The surface this nanobody covered on a Nitrospira phasin domain-containing protein was made of helices and their adjoining loops, with hydrophobic side chains lying beside several acidic ones. All structures and binding outcomes described here were computed, not measured.

Target sequence: MAETGLSAATMIDQQVKELDAIATRTIQDFNTTLGTERMGQWKIRTVALLQQHAGQSAADELARKTPGMAFTNDLIEEFTDEVETYRSYLVTLAKRIRAAAPPAAG

Starting nanobody: EVQLLESGGGLVQPGGSLRLSCAASGFTISGSLMSWVRQAPGKGPEWVSGIVGLPAYTYYADSVKGRFTISRDNSKNTLYLQMNSLRAEDTAVYYCARVRSDMTPESIEILYRGQGTLVTVSS

Folding the sequences together gives this model.
């Protein structure tokens, strides 16, 4: 298996776990101000990790992700929409990386 | 038209359990902050529990934490509240609601709610 590919996918899984922990705490505490701040710092770290382990294109793609327009004007729904935006990209990216890893045999 | 139809209330002894259901139509619950709000006689509404996001993240008021479990079945567009270890102070009309919040449980705005289902916990 490709060392770089598997390592990148494992790092992405860890970043998804960290995002989920931020979201869980945010909803339990009902504090989207602090939750959004934590998610912002997590995004900065995750973009940097993607740049190092998955390539500039993946890093740039996550960096460009923004939450959609907030039609409900509900802070909790806006927060979880943002979480879902980043989470779904990362889960899909990790899946693609694993699928591209060479199998045994030719 | 948005509709929320609660069911599952009734009379139960202290320590008992009930499972409330809420069938939603006219919108998709998976994209919304869905909640159970209860109103006891002579009191204002209390936000009991909420569920939001994919995957789901949940909120519980301190008074019910560990005893109540909110869940949903997105394929049936249905919200649930499992209530265990019921106490007399849980007696209330329980409403399924779509809510909007401004960062605290005390500032919850109810956007839509059903007619409610009465839960009575009495010996």
């Amino acid at each position: 298996m490709a060392e770089t590919g598997l390592s990148a996918a494992t790092m992405i899984d860890q970043q998804v776990k960290e995002l989920d922990a931020i979201a869980t705490r945010t909803i339990q505490d009902f504090n989207t101000t602090l939750g959004t701040e934590r998610m912002g710092q997590w995004k900065i770290r995750t973009v940097a990790l993607l740049q190092q382990h998955a390539g500039q294109s993946a890093a740039d793609e996550l960096a460009r992700k923004t939450p959609g327009m907030a039609f409900t004007n509900d802070l909790i729904e806006e927060f979880t929409d943002e979480v879902e935006t980043y989470r779904s990209y990362l889960v899909t990216l990790a899946k693609r990386i694993r699928a591209a890893a060479p199998p045994a045999a030719g | 038209e948005v509709q929320l139809l609660e069911s599952g209330g009734g009379l139960v002894q202290p320590g008992g359990s009930l499972r409330l259901s809420c069938a939603a139509s006219g919108f998709t619950i998976s994209g919304s902050l869905m909640s159970w709000v209860r109103q006891a006689p002579g009191k204002g509404p209390e936000w009991v529990s909420g569920i939001v996001g994919l995957p789901a993240y949940t909120y519980y008021a301190d008074s019910v934490k560990g005893r109540f479990t909110i869940s949903r079945d997105n394929s049936k567009n249905t919200l649930y509240l499992q209530m265990n270890s019921l106490r007399a102070e849980d007696t209330a009309v329980y409403y399924c609601a779509r809510v909007r919040s401004d960062m605290t449980p005390e500032s919850i705005e109810i956007l839509y709610r059903g007619q409610g289902t009465l839960v009575t916990v009495s010996s």

Numbering is sequential along each chain and follows no antibody scheme. At the start, the binder's CDR1 loop met target I76 and E77, CDR2 lay across the helices, and CDR3 covered the loops around target F30 and D74.

## L33K/S101T

With L33K/S101T, the predicted association with the target deteriorated sharply. In CDR1, L33 had rested against target I76 and E77 and hydrogen-bonded to E77 through its backbone. In CDR3, S101 had contacted target F30 and D74. The variant could not be placed reliably. A charge beside I76 or a branched residue beside F30 could each have been responsible.

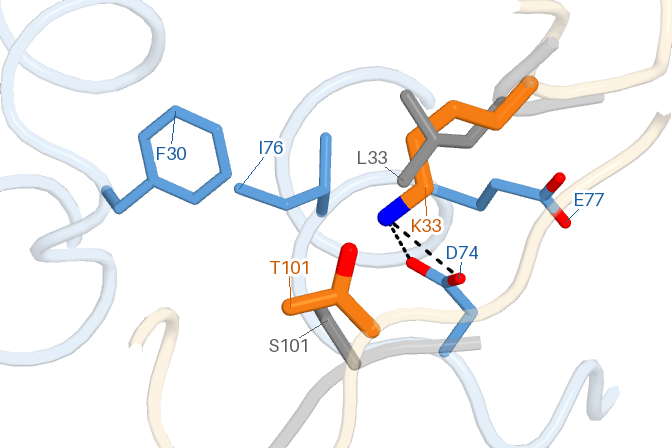
L33K/S101T is shown near target F30, D74, I76 and E77, with old side chains gray, new ones orange and target residues blue. Only one of the repeated predictions is pictured each time, with dashes for its possible hydrogen bonds; the text counts only contacts that most of the models share.

## M103G

M103G yielded a binder predicted to grip the target far more firmly than the start did. The CDR3 methionine had leaned on target T32, T33 and L75, whereas glycine only brushed that region. Removing the side chain may have let the loop settle more comfortably. This variant became the running best.

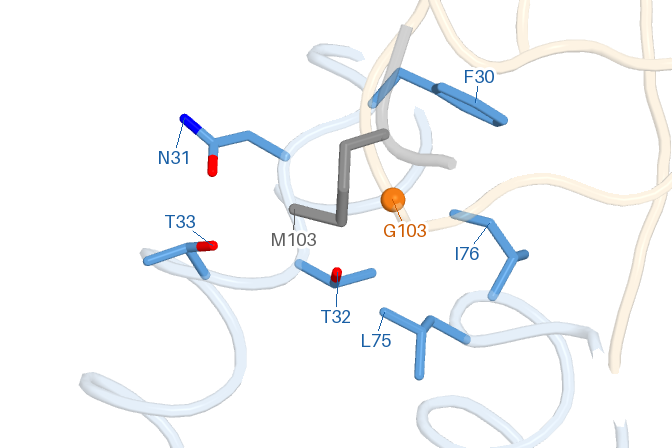
M103G is shown among target F30, N31, T32, T33, L75 and I76.

## T104G

Set against the running best, T104G was computed to be far worse. T104 in CDR3 had only grazed target F30, yet no dependable binding arrangement remained. The contacts did not explain this, although a second consecutive glycine may have made the loop too flexible.

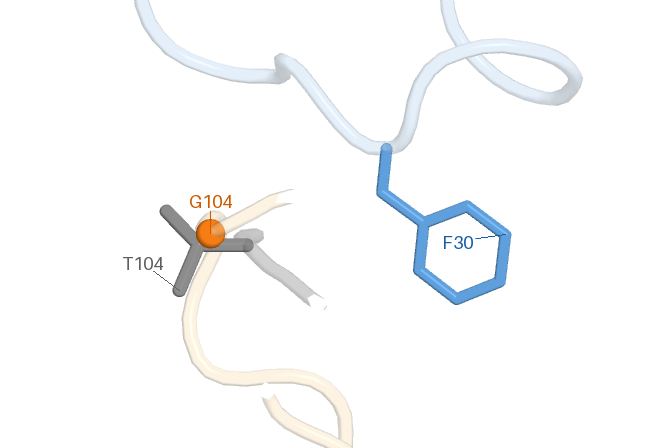
T104G is shown beside target F30.

## S101R/I108L

Relative to the running best, S101R/I108L made the modelled interaction much weaker. Both CDR3 residues had lain against target F30, and the S101 backbone had hydrogen-bonded to target D74 and L75. The variant's placement was uncertain. Arginine may have been too large for the serine's space, but the reshaped side chain at 108 could also have contributed.

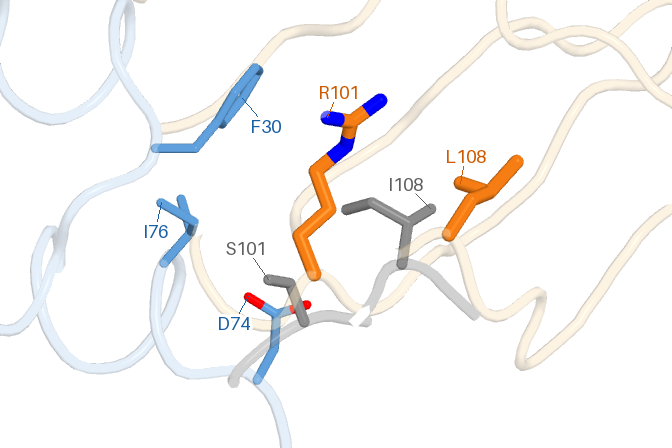
S101R/I108L is shown with target F30, D74 and I76.

## G53V/L54R

Following G53V/L54R, the target was expected to be bound far worse than by the running best. In CDR2, G53 had skimmed target T80 and L54 had pressed against target E84. V53 found no steady partner, and R54 reached T80 and E84 only lightly. Binder P55 gained packing, but L33 lost its hydrogen bond to target E77, and V52 and Y57 lost contact with target I76 and T24, respectively. This suggested a displaced loop, perhaps to accommodate valine.

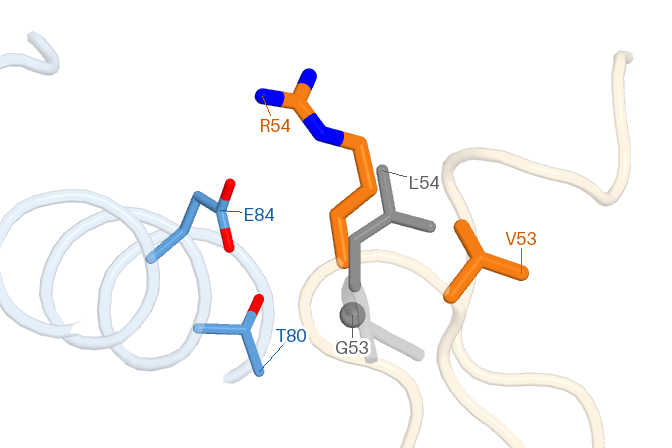
G53V/L54R is shown next to target T80 and E84.

## S32K/Y57F

With S32K/Y57F, the predicted association improved, and both changes joined M103G in the running best. CDR1 position 32 stayed at the fringe of target E77. In CDR2, F57 gave up tyrosine's hydrogen bond to target D20, kept its packing with A23, T24 and I27, and added V83. Binder R98 also regained a salt bridge to target E77 seen at the start. Phenylalanine may have suited this largely nonpolar patch, and lysine the acidic surroundings, but neither was tested alone.

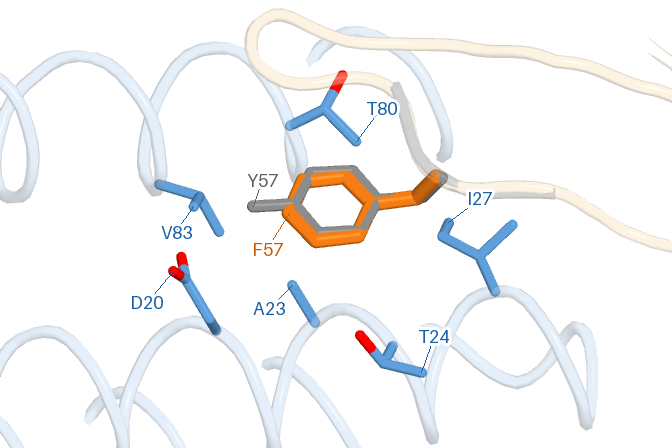
Y57F is shown with target D20, A23, T24, I27, T80 and V83.

## R100Y/G103W

R100Y/G103W gave a binder expected to hold the target far less firmly than the running best. R100 in CDR3 had lain along target N73 and D74, hydrogen-bonding to the N73 backbone, while G103 sat close to target T32 and L75. No convincing complex emerged. Losing a positive charge near D74 and restoring bulk at 103 were both plausible causes.

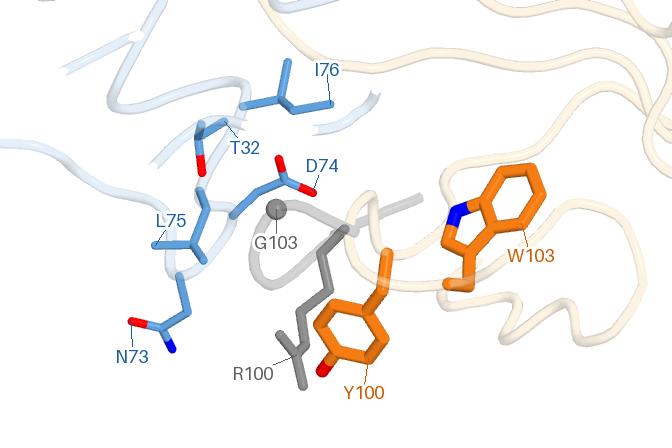
R100Y/G103W is shown near target T32, N73, D74, L75 and I76.

## G53E/R100H

For G53E/R100H, the prediction was far worse than for the running best, and the binding geometry was unresolved. Glutamate brought bulk and negative charge to where G53 had approached target T80, on an already acidic helix. Histidine, shorter than arginine and mostly neutral, probably could not replace R100 at target N73 and D74. Their effects could not be separated.

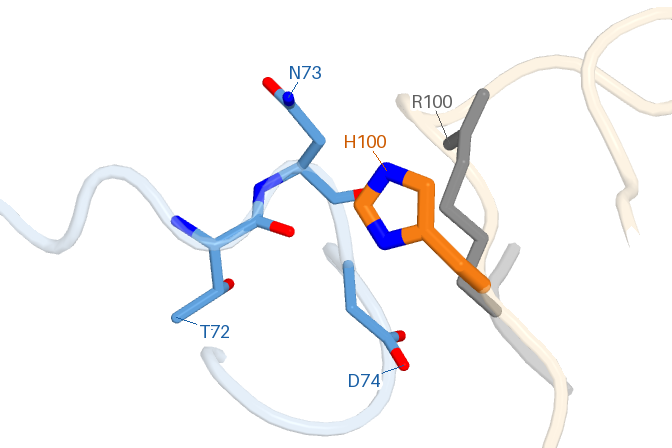
R100H is shown near target T72, N73 and D74, with the variant laid onto the earlier design's pose.

## T104A

T104A left the computed interaction about as strong as that of the running best, and was not kept. Alanine grazed target F30 as threonine had, although binder I108 lost its packing there. Since alanine was tolerated where glycine was not, this CDR3 position probably needed backbone restraint more than threonine's hydroxyl.

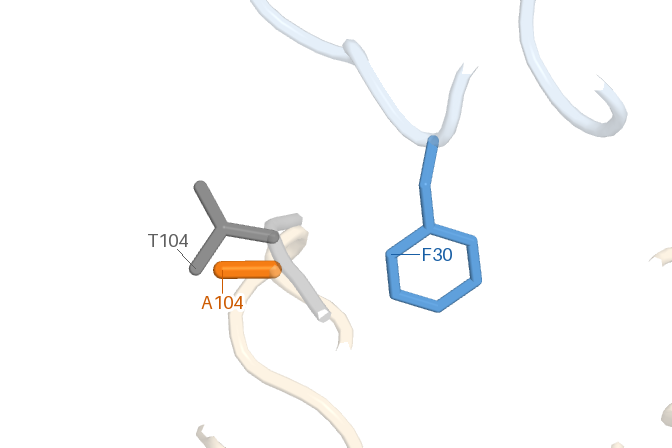
T104A is shown beside target F30.

## I108W

After I108W, the target was predicted to be bound much less well than by the running best. Tryptophan kept this CDR3 position's contact with target F30 and reached I76, while binder S101 gained hydrogen bonding to target D74. However, binder L33 came away from target I76, framework W47 from target F30, and F57 from target V83. The large ring apparently made its contacts at the expense of the wider fit.

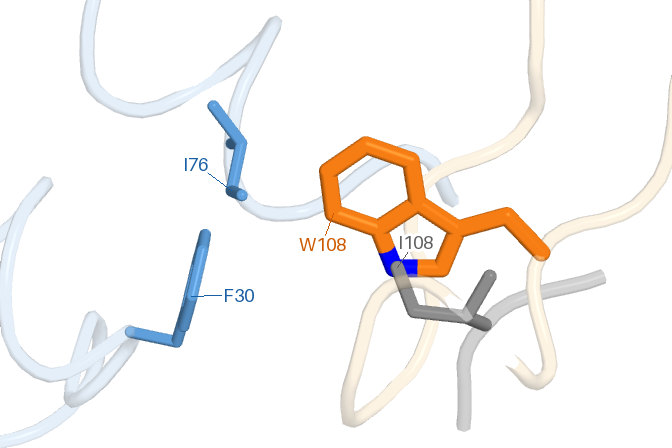
I108W is shown with target F30 and I76.

## L54F/I108G

With L54F/I108G, the modelled association deteriorated greatly. L54 in CDR2 had rested on target E84 and I108 in CDR3 on target F30, but their replacements could not be located with confidence. Glycine removed hydrophobic surface facing F30, a likely cost, though the aromatic ring at 54 may have mattered too.

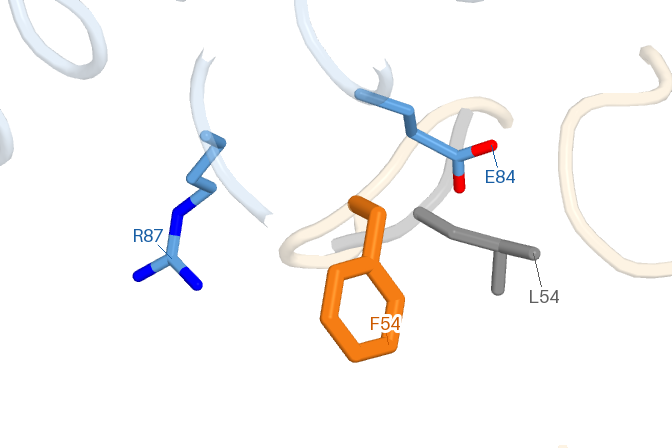
L54F is shown near target E84 and R87.

## K32Y/D102V

K32Y/D102V produced a binder with a far looser predicted grip than the running best. K32 in CDR1 had made only glancing contact with target E77, as had D102 in CDR3 with target T32, N73 and L75. Such light contacts did not explain why the variant lacked a reliable placement. Either charged residue may have supported loop shape or electrostatic balance.

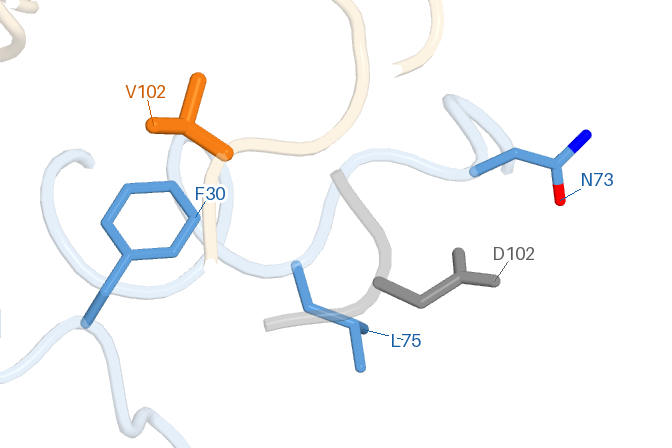
D102V is shown near target F30, N73 and L75, with the variant superimposed on the earlier design's pose.

## L54S

L54S was computed to be roughly equivalent to the running best, and was not carried forward. Leucine had packed against target E84, which serine scarcely reached. That CDR2 packing seemed to be worth little, as might be expected of a hydrocarbon side chain facing a charged one.

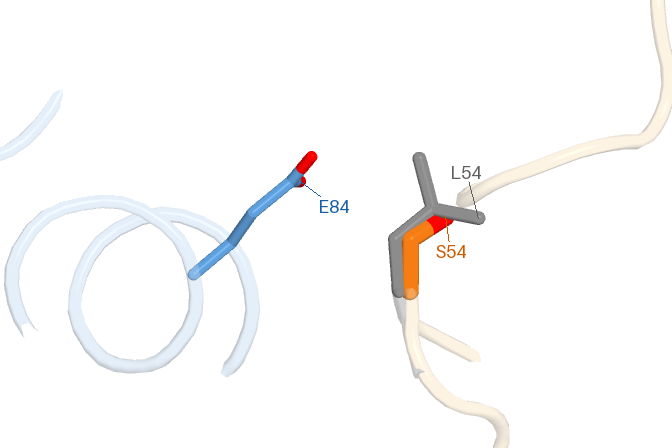
L54S is shown beside target E84.

## G53H

Compared with the running best, G53H made the predicted interaction far weaker. Glycine had just touched target T80, and with histidine no trustworthy arrangement was found. This change stood alone, and it agreed with the valine and glutamate variants. CDR2 probably needed glycine here, either for space or for backbone angles that other residues adopt poorly.

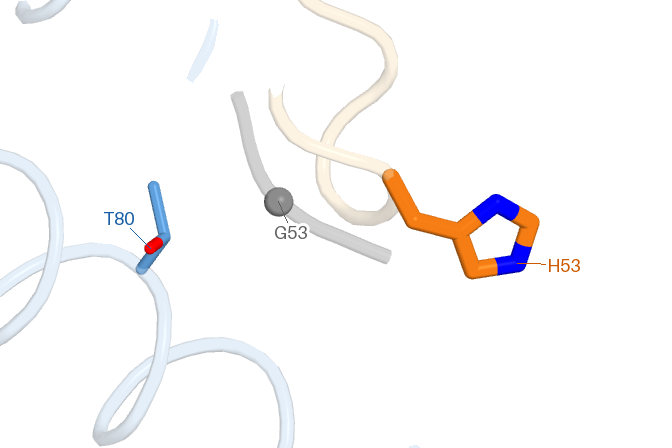
G53H is shown next to target T80.

## V52F/F57V

Following V52F/F57V, binding was expected to be far poorer than with the running best. In CDR2, V52 had nestled among target I27, I76, E77 and T80, while F57 covered target A23, T24, I27 and V83. The swap preserved composition but left no well-defined complex. Crowding at 52, a gap at 57, or both could have accounted for it.

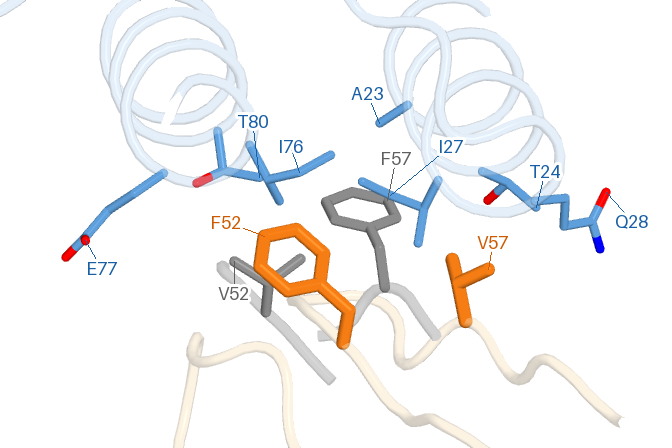
V52F/F57V is shown among target A23, T24, I27, I76, E77 and T80.

## L54R/P105I

With L54R/P105I, the predicted association improved, and both changes were kept. R54 in CDR2 retained the packing against target E84 and added a salt bridge to it, while I105 in CDR3 lay on target F30 as proline had. Elsewhere, binder L33 reached target F30, Y59 reached target I27, and G103 formed a backbone-to-backbone hydrogen bond with target T32. Charge pairing, a better-seated CDR3, or both may have helped. The result also pointed to valine as the likelier problem in G53V/L54R.

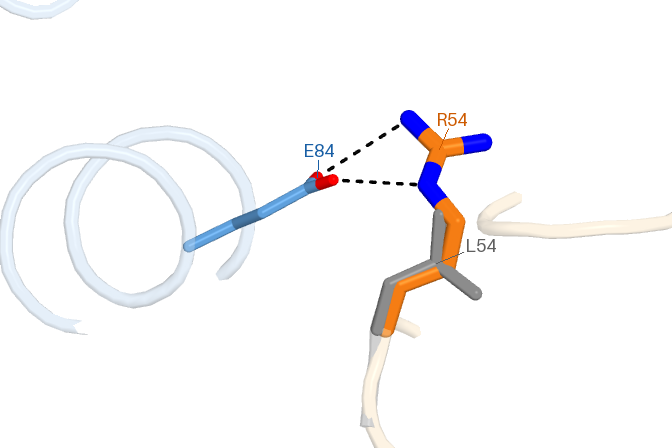
L54R is shown beside target E84.

## The resulting design

The best design overall carried S32K/L54R/Y57F/M103G/P105I. It was predicted to bind far better than the start, with a confidently modelled interface.

Final nanobody: EVQLLESGGGLVQPGGSLRLSCAASGFTISGKLMSWVRQAPGKGPEWVSGIVGRPAFTYYADSVKGRFTISRDNSKNTLYLQMNSLRAEDTAVYYCARVRSDGTIESIEILYRGQGTLVTVSS

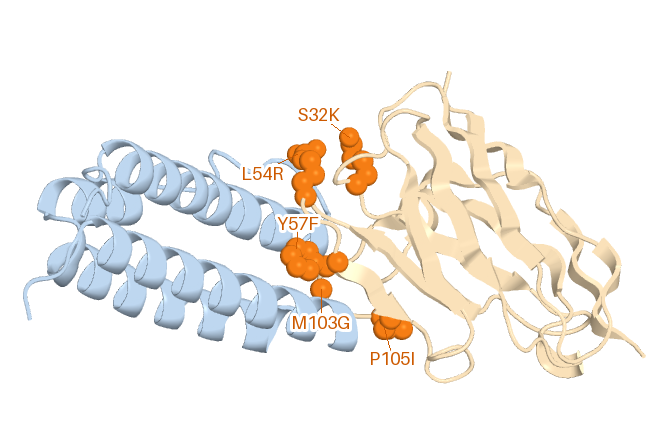
The whole final complex is shown with the target pale blue, the binder pale orange and side chains that differ from the start as orange spheres.

The predictions favored a closely fitted hydrophobic center. Binder L33, W47, Y59, S101, I105 and I108 surrounded target F30, a compact V52 met target I27 and I76, and an aromatic F57 lay across the helices. Around this center, they favored arginines facing acidic target residues: R54 at E84, R98 at E77 and R100 at D74, although 54 also tolerated leucine or serine.

They also favored glycine at binder positions 53 and 103, and threonine or alanine at 104. The clearest things to avoid were bulk at 53 or 103, glycine at 104 and tryptophan at 108. Replacing binder L33, V52, R100, S101 or D102 also looked unfavorable, but that evidence came only from paired changes.